# A minibinder against a fungal phospholipid transfer protein

The target was a phosphatidylglycerol/phosphatidylinositol transfer protein from Agaricomycetes: MKSTFSVALLALIGAATSTVLPRSCPESSQFGVLTATPTNLKPGETFSINADFTCAVQQFNIVPKYLDYYIEVLENSNNGHEPPILLARRQFSGAHPLKDHFRIALPRTNYVAGAPYVVQLDVTYPINGTDGKPVFIQGGTEASLNITS

The starting binder had 75 residues: MARLFPRLPPYEFDGEPVVLLSARDEDGRIVGSVQADAPPSDALAALRRVSRVEPITADDVEAARARAREILRRR

Computed backbone of the complex, before any changes:
């Protein structure tokens, strides 16, 4: 066996032999791994959103149904009052690749200078309810943006 | 610390308006949401499954459900 890189082992052997490679799916990936490209944006600029659900589906058994993307300011920095801006509602197919990708223009609206905006992804999925009917629950993840005018 | 809020605007699942009750952590991240009209025990269990913020109580759920019902009533 060995601990090294096959893990570290991987460095020597490039892959190794018959070792079990650790799969790193941190709890923060249970609702997807979200990236926005670029992260420095002005209103009206087009950017890419990528969400990778590999860990969510394969490690955490969360199979999304609805994907909702918002621009918002995190609650602890949002005077409690700036409403989220809906970017897109999409459905997750469950087909490989277990990802969602699209491009969209940052809405032209009044952004607060210096505010810590994020793209928020809300993932809606069913679980079994006690009466045998599905209950939809939602978890979320976010990616930071720097919005300037 | 943990608070449940009706998330607005209401969602539409299969053409029906649905209000989700959302919990946020101390950084403002949404850590879980559930249908406001789920059976109370299912709502509580669902939120505790995905939330790490301060234990959510049945009273928290019921207060948030009352707000959600008022939101839907006004539509």
């Amino acid at each position: 066996m060995k601990s090294t890189f096959s893990v570290a082992l991987l460095a020597l052997i490039g892959a190794a032999t018959s070792t079990v490679l650790p799969r790193s799916c941190p709890e923060s990936s249970q609702f997807g791994v979200l990236t926005a490209t670029p992260t420095n944006l002005k209103p009206g600029e087009t950017f890419s959103i990528n969400a990778d659900f590999t860990c969510a589906v394969q490690q955490f058994n969360i199979v999304p149904k609805y994907l909702d993307y918002y621009i918002e300011v995190l609650e602890n920095s949002n005077n409690g009052h700036e409403p989220p801006i809906l970017l897109a509602r999409r459905q997750f197919s469950g087909a490989h690749p277990l990802k969602d990708h699209f491009r969209i223009a940052l809405p032209r609206t009044n952004y607060v200078a210096g505010a810590p905006y994020v793209v928020q992804l809300d993932v809606t999925y069913p679980i079994n309810g006690t009466d045998g009917k599905p209950v939809f629950i939602q978890g979320g993840t976010e990616a930071s943006l720097n919005i300037t005018s | 610390m943990a608070r449940l809020f009706p998330r607005l605007p209401p969602y539409e699942f299969d053409g029906e308006p649905v209000v989700l009750l959302s919990a946020r952590d101390e950084d403002g991240r949404i850590v879980g949401s559930v249908q406001a009209d789920a059976p109370p025990s299912d709502a509580l269990a669902a939120l505790r499954r995905v939330s790490r913020v301060e234990p959510i109580t049945a009273d928290d759920v019921e207060a948030a459900r009352a707000r959600a019902r008022e939101i839907l009533r006004r539509r």

The site centred on target strand residues V135 to Q138, which paired with the binder's fourth strand. Around them, the target offered a largely aromatic patch at Y66, T124 and F136, acidic groups at E75, D122 and E142, and a turn at G129 to D131. All structures and binding outcomes here were computed, and none was measured. Each step applied swaps to the parent sequence, the best binder up to that point.

## The second strand and the aromatic patch

Step 1 was Y11->R/F13->V/V34->L. Binder Y11 had rested against target D68 and R89 and hydrogen-bonded to Y70 and Q138. Binder F13 had covered the aromatic patch, while V34 grazed the target strand. In the model, the swaps appeared to leave the binder worse at binding, and it could not be placed reliably. Losing the F13 ring was one possible cause, and putting arginine near target R89 another.

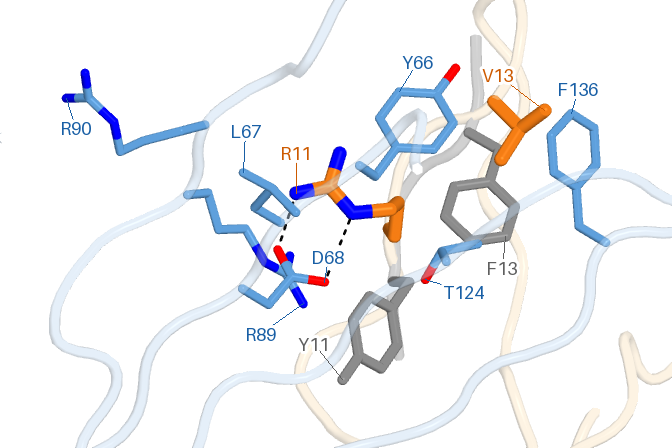
Binder Y11->R/F13->V, with old side chains gray, new ones orange, and target residues including Y66, D68, R89 and F136 blue. In every panel, a dashed line is a polar contact in that particular model; only those that persist from model to model count as bonds in the text.

Step 2, F13->H/G32->P, changed the same ring along with a glycine that brushed target Q138. My reading of the prediction was that binding weakened. No dependable complex emerged. Histidine may have been too polar for the patch, or proline, which lacks a backbone NH, may have disturbed the fourth strand.

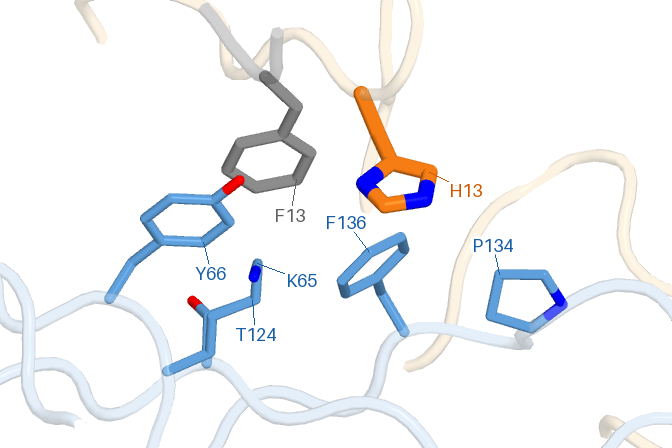
Binder F13->H beside target Y66, T124 and F136.

Step 3, Y11->V/R52->G, replaced the tyrosine lying against target D68 and R89 and a loop arginine with no regular partner. Predicted affinity went up, and this became the parent sequence. Neither new residue held a target contact, but binder R7 gained a hydrogen bond to target Q138, and binder P39 settled against target D131. The tyrosine's contacts were evidently dispensable. Valine may have suited the strand, or glycine relaxed the loop.

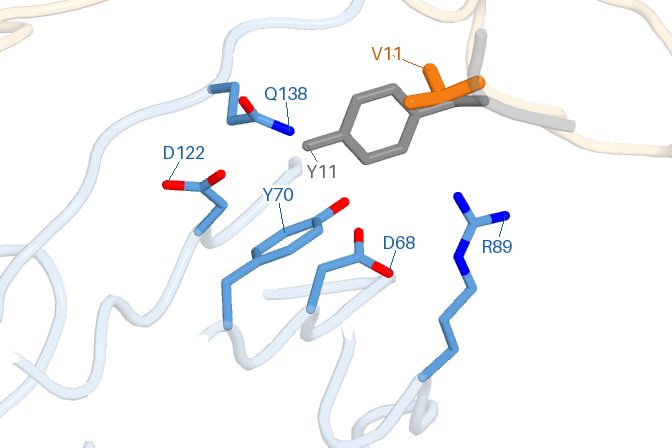
Binder Y11->V near target D68, Y70, R89 and Q138.

Step 4 was F13->R/R24->A/R29->Q. Binder F13 had sat on the aromatic patch, while R24 and R29 formed salt bridges with target E75 and E142, respectively. Computed affinity turned out far lower, with no trustworthy docking. Putting a charge on the patch while removing both bridges could explain that, although the effects were inseparable.

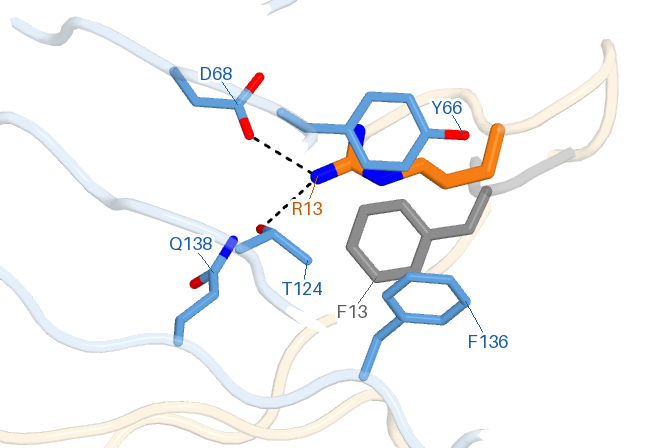
Binder F13->R among target Y66, D68, T124 and F136.

## The paired strand and its flanks

Step 5, P9->A/S33->T, changed a loop proline without lasting target contact and a serine that lay against target Q138, bonded backbone to backbone. The modelled binder appeared much worse at binding, and its position became uncertain. Threonine usually suits strands, so I suspected crowding by its extra methyl group, though the proline swap could have contributed.

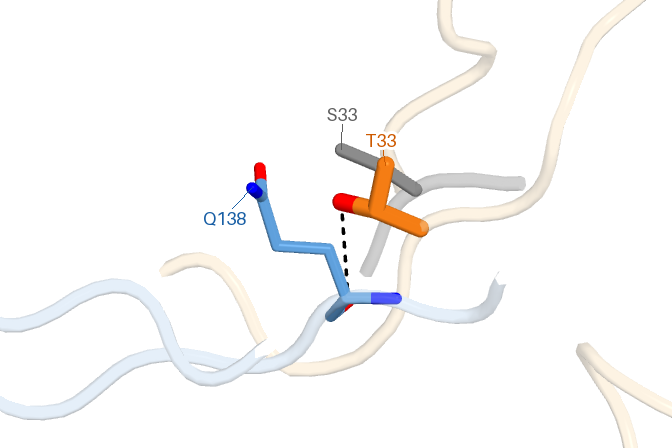
Binder S33->T opposite target Q138.

Step 6, S33->D, changed that partner of target Q138 alone. I took the prediction to mean greatly weakened binding, again without a settled pose. Both replacements were larger than serine, suggesting little room where the strands met, and aspartate added a charge that would be costly to bury.

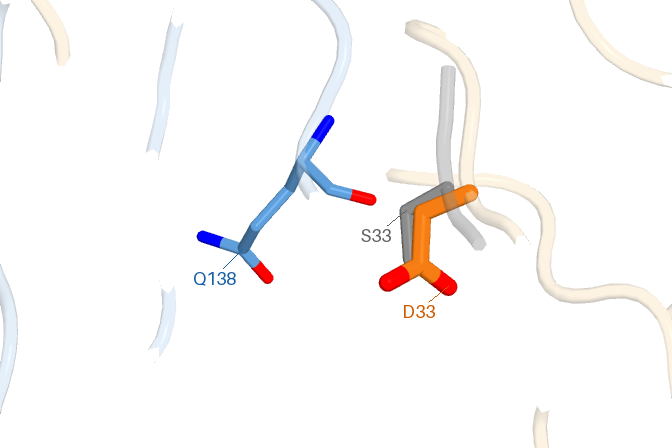
Binder S33->D opposite target Q138.

Step 7 was R24->K/V34->I/D42->H. Binder R24 had bridged to target E75, and binder V34 had skimmed the target strand. Binder D42 had nestled against target G129, T130 and V135, hydrogen-bonding to the backbone and side chain of T130. Predicted affinity fell sharply, and no convincing arrangement remained. Histidine may have failed to reproduce aspartate's compact hydrogen bonding, but that swap was not isolated.

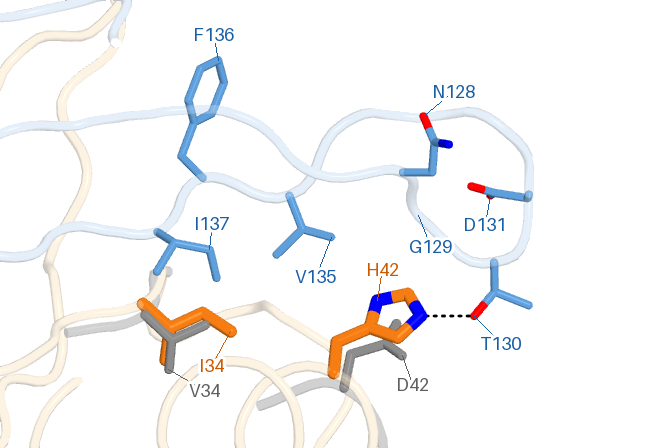
Binder V34->I/D42->H with target G129, T130, D131 and V135 to I137.

Step 8, L20->M, altered a third-strand leucine that leaned on target Q138. Modelled affinity turned out about the same, so the parent sequence stayed. Methionine also reached target I137, but binder R7 lost its bond to target Q138, and binder D14 lost a salt bridge to target K65. The gains and losses may have cancelled.

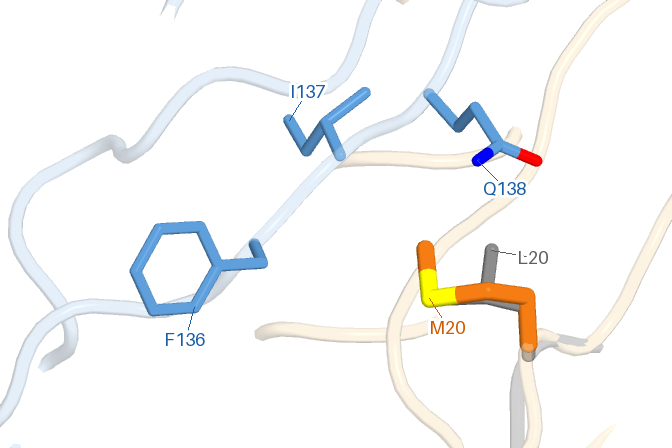
Binder L20->M beside target F136, I137 and Q138.

Step 9 was R7->H/V34->L. From its loop, binder R7 had made a salt bridge to target D122 and hydrogen bonds to Y70 and Q138, whereas binder V34 made only glancing contact. In the model, the pair left the binder far worse at binding and without a reliable placement. Shorter and mostly neutral, histidine probably could not replace arginine. However, every variant that enlarged binder V34 had fared worse, so leucine remained a suspect too.

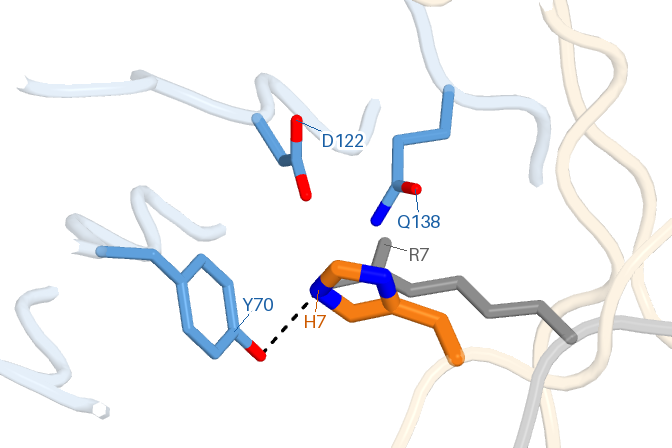
Binder R7->H with target Y70, D122 and Q138.

Step 10, L20->F/R24->M/S41->F, changed the leucine on target Q138, the arginine bridging to target E75 and a helix serine grazing target T130. My reading was that predicted binding hardly changed, and the swaps were not kept. Binder F20 spread across target F136 to Q138, while the methionine met target E75 and the other new ring met target T130. Besides the E75 bridge, the binder lost R7's bond to target Q138 and D14's links to target K65 and Y66. Extra packing seemed merely to offset lost polar contacts.

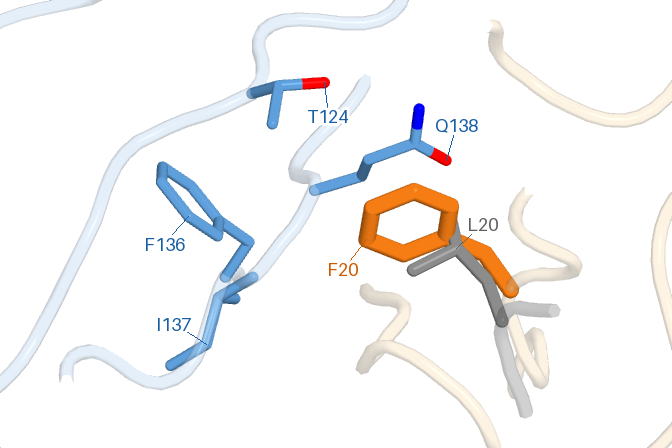
Binder L20->F near target T124 and F136 to Q138.

Step 11, Q35->I, replaced a fourth-strand glutamine that lay against target F136 and bonded to its backbone through both main chain and side chain. Predicted affinity dropped steeply, leaving the binding mode unresolved. Isoleucine's side chain cannot hydrogen-bond, which probably mattered here.

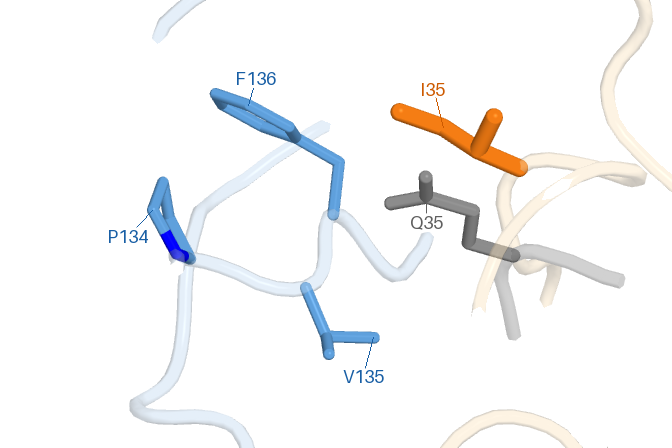
Binder Q35->I opposite target P134, V135 and F136.

Step 12, R24->Y, changed only the third-strand arginine paired with target E75. Computed affinity came out lower, and the pose was uncertain. Lost charge seemed an incomplete explanation, since methionine had been tolerated alongside other swaps in step 10. The rigid ring may have fitted less well than a flexible chain.

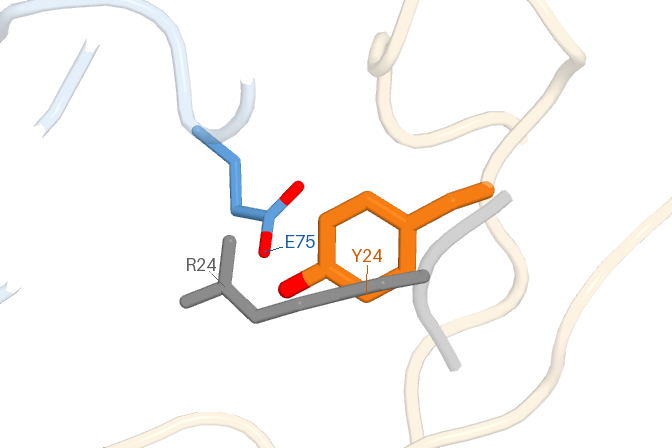
Binder R24->Y beside target E75.

Step 13, Q35->M/R49->Q, changed the glutamine on target F136 and a helix arginine just reaching target Y125. The modelled binder appeared far worse at binding, with no clear docking. Methionine is unbranched and close to glutamine in size, so together with step 11 this pointed to the missing amide, although R49->Q may have added to the loss.

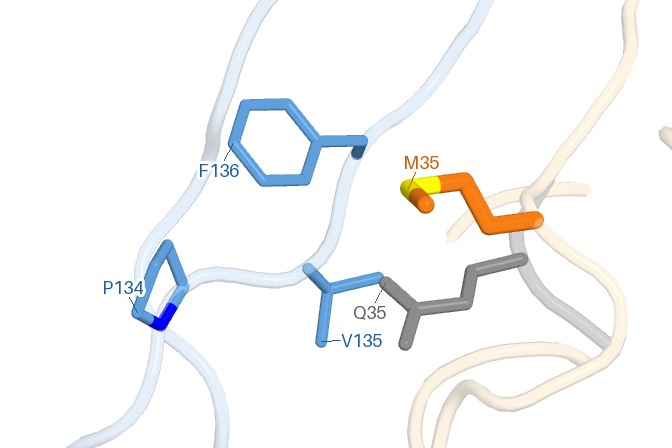
Binder Q35->M opposite target P134, V135 and F136.

## The helices and outer loops

Step 14, P55->G, replaced a loop proline that had no persistent contact with the target. I read the prediction as stronger binding, and the swap entered the parent sequence. Glycine made no lasting contact either, so the contacts did not explain the gain. A freer loop may have helped the binder's fold settle.

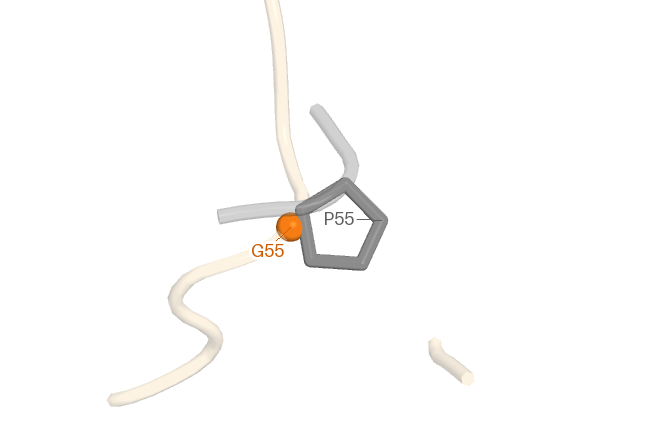
Binder P55->G, with no target residue near enough to draw.

Step 15, E26->A/E62->A, removed glutamates from a loop and the second helix, neither steadily engaging the target in this parent. Predicted affinity stayed about the same, and the parent sequence was retained. Binder A26 only brushed target N76 and binder A62 found no partner, consistent with both positions being peripheral.

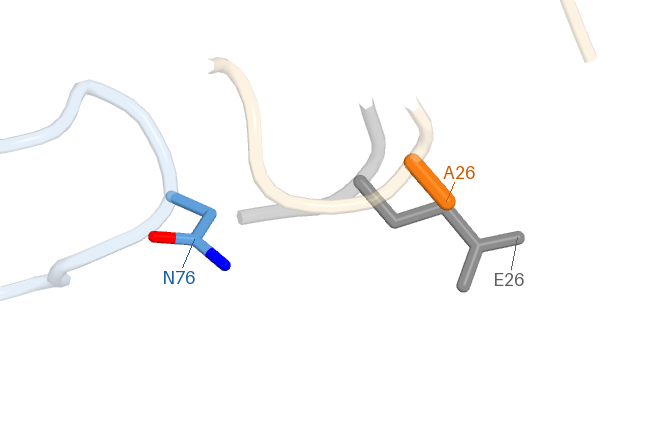
Binder E26->A near target N76.

Step 16 was V50->L/I71->L. Binder V50, in the first helix, had rested on target F31 and I137, while binder I71, in the second, had no stable target contact. Modelled affinity turned out higher, and both swaps were carried forward. Binder L50 only grazed target F31, and binder L71 remained unengaged. With direct contact reduced, better helix formation by leucine was a plausible cause, though neither swap could be credited alone.

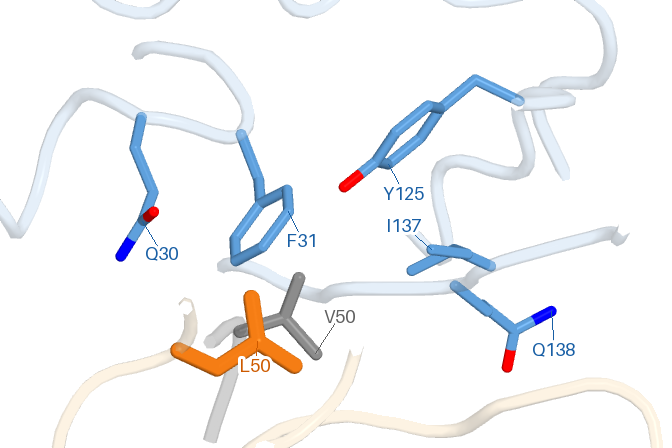
Binder V50->L near target Q30, F31, Y125 and I137.

Step 17, P40->V/S41->E/V53->D, changed two first-helix residues and a loop residue, none then in steady contact with the target. In the model, the binder appeared better at binding, and this became the parent sequence. The new residues also lacked regular partners, but binder V34 took over from binder A46 in resting against target I137. That suggested a small repositioning, without revealing which swap helped.

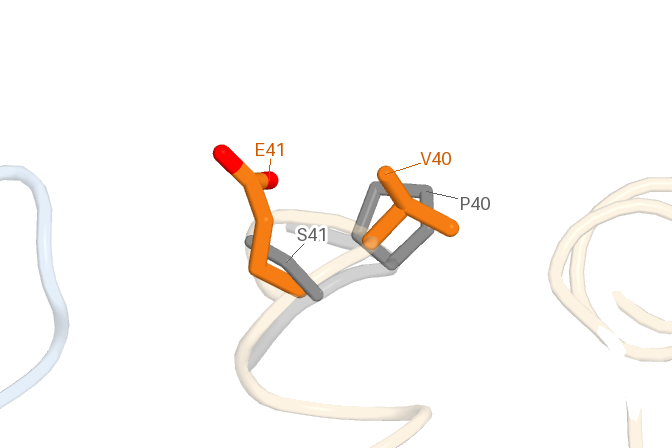
Binder P40->V/S41->E, with no target residue close enough to show.

## The whole interface

The best design came from step 17 and carried Y11->V/P40->V/S41->E/V50->L/R52->G/V53->D/P55->G/I71->L. It was predicted to bind far better than the starting binder, with a confidently modelled interface.

Its sequence was: MARLFPRLPPVEFDGEPVVLLSARDEDGRIVGSVQADAPVEDALAALRRLSGDEGITADDVEAARARARELLRRR

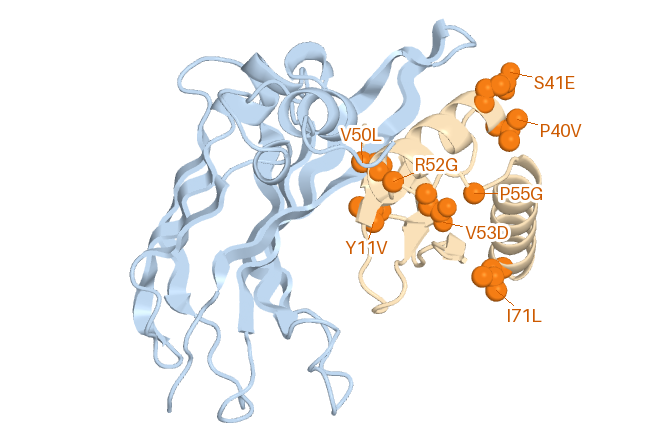
The final complex, with the target pale blue, the binder pale orange and side chains changed from the start as orange spheres.

The predictions favored a binder strand paired with target F136 and Q138, with a small serine at binder position 33 and a hydrogen-bonding glutamine at 35. Around it, they favored binder F13 on the aromatic patch, positive R7 and R29 facing target D122 and E142, and binder D42 bonded to target T130, although that evidence came from combined swaps. In the final model, binder D14 also held target K65 and Y66, while the binder's hydrophobic L20, V34 and L50 lay against target Q138, I137 and F31, respectively.

On the binder, the predictions argued against larger side chains at 33, hydrophobic replacements at 35 and tyrosine at 24, and showed no net benefit from wider packing at 20. The predicted gains came from new residues that touched the target little or not at all, perhaps by helping the binder present the interface it already had.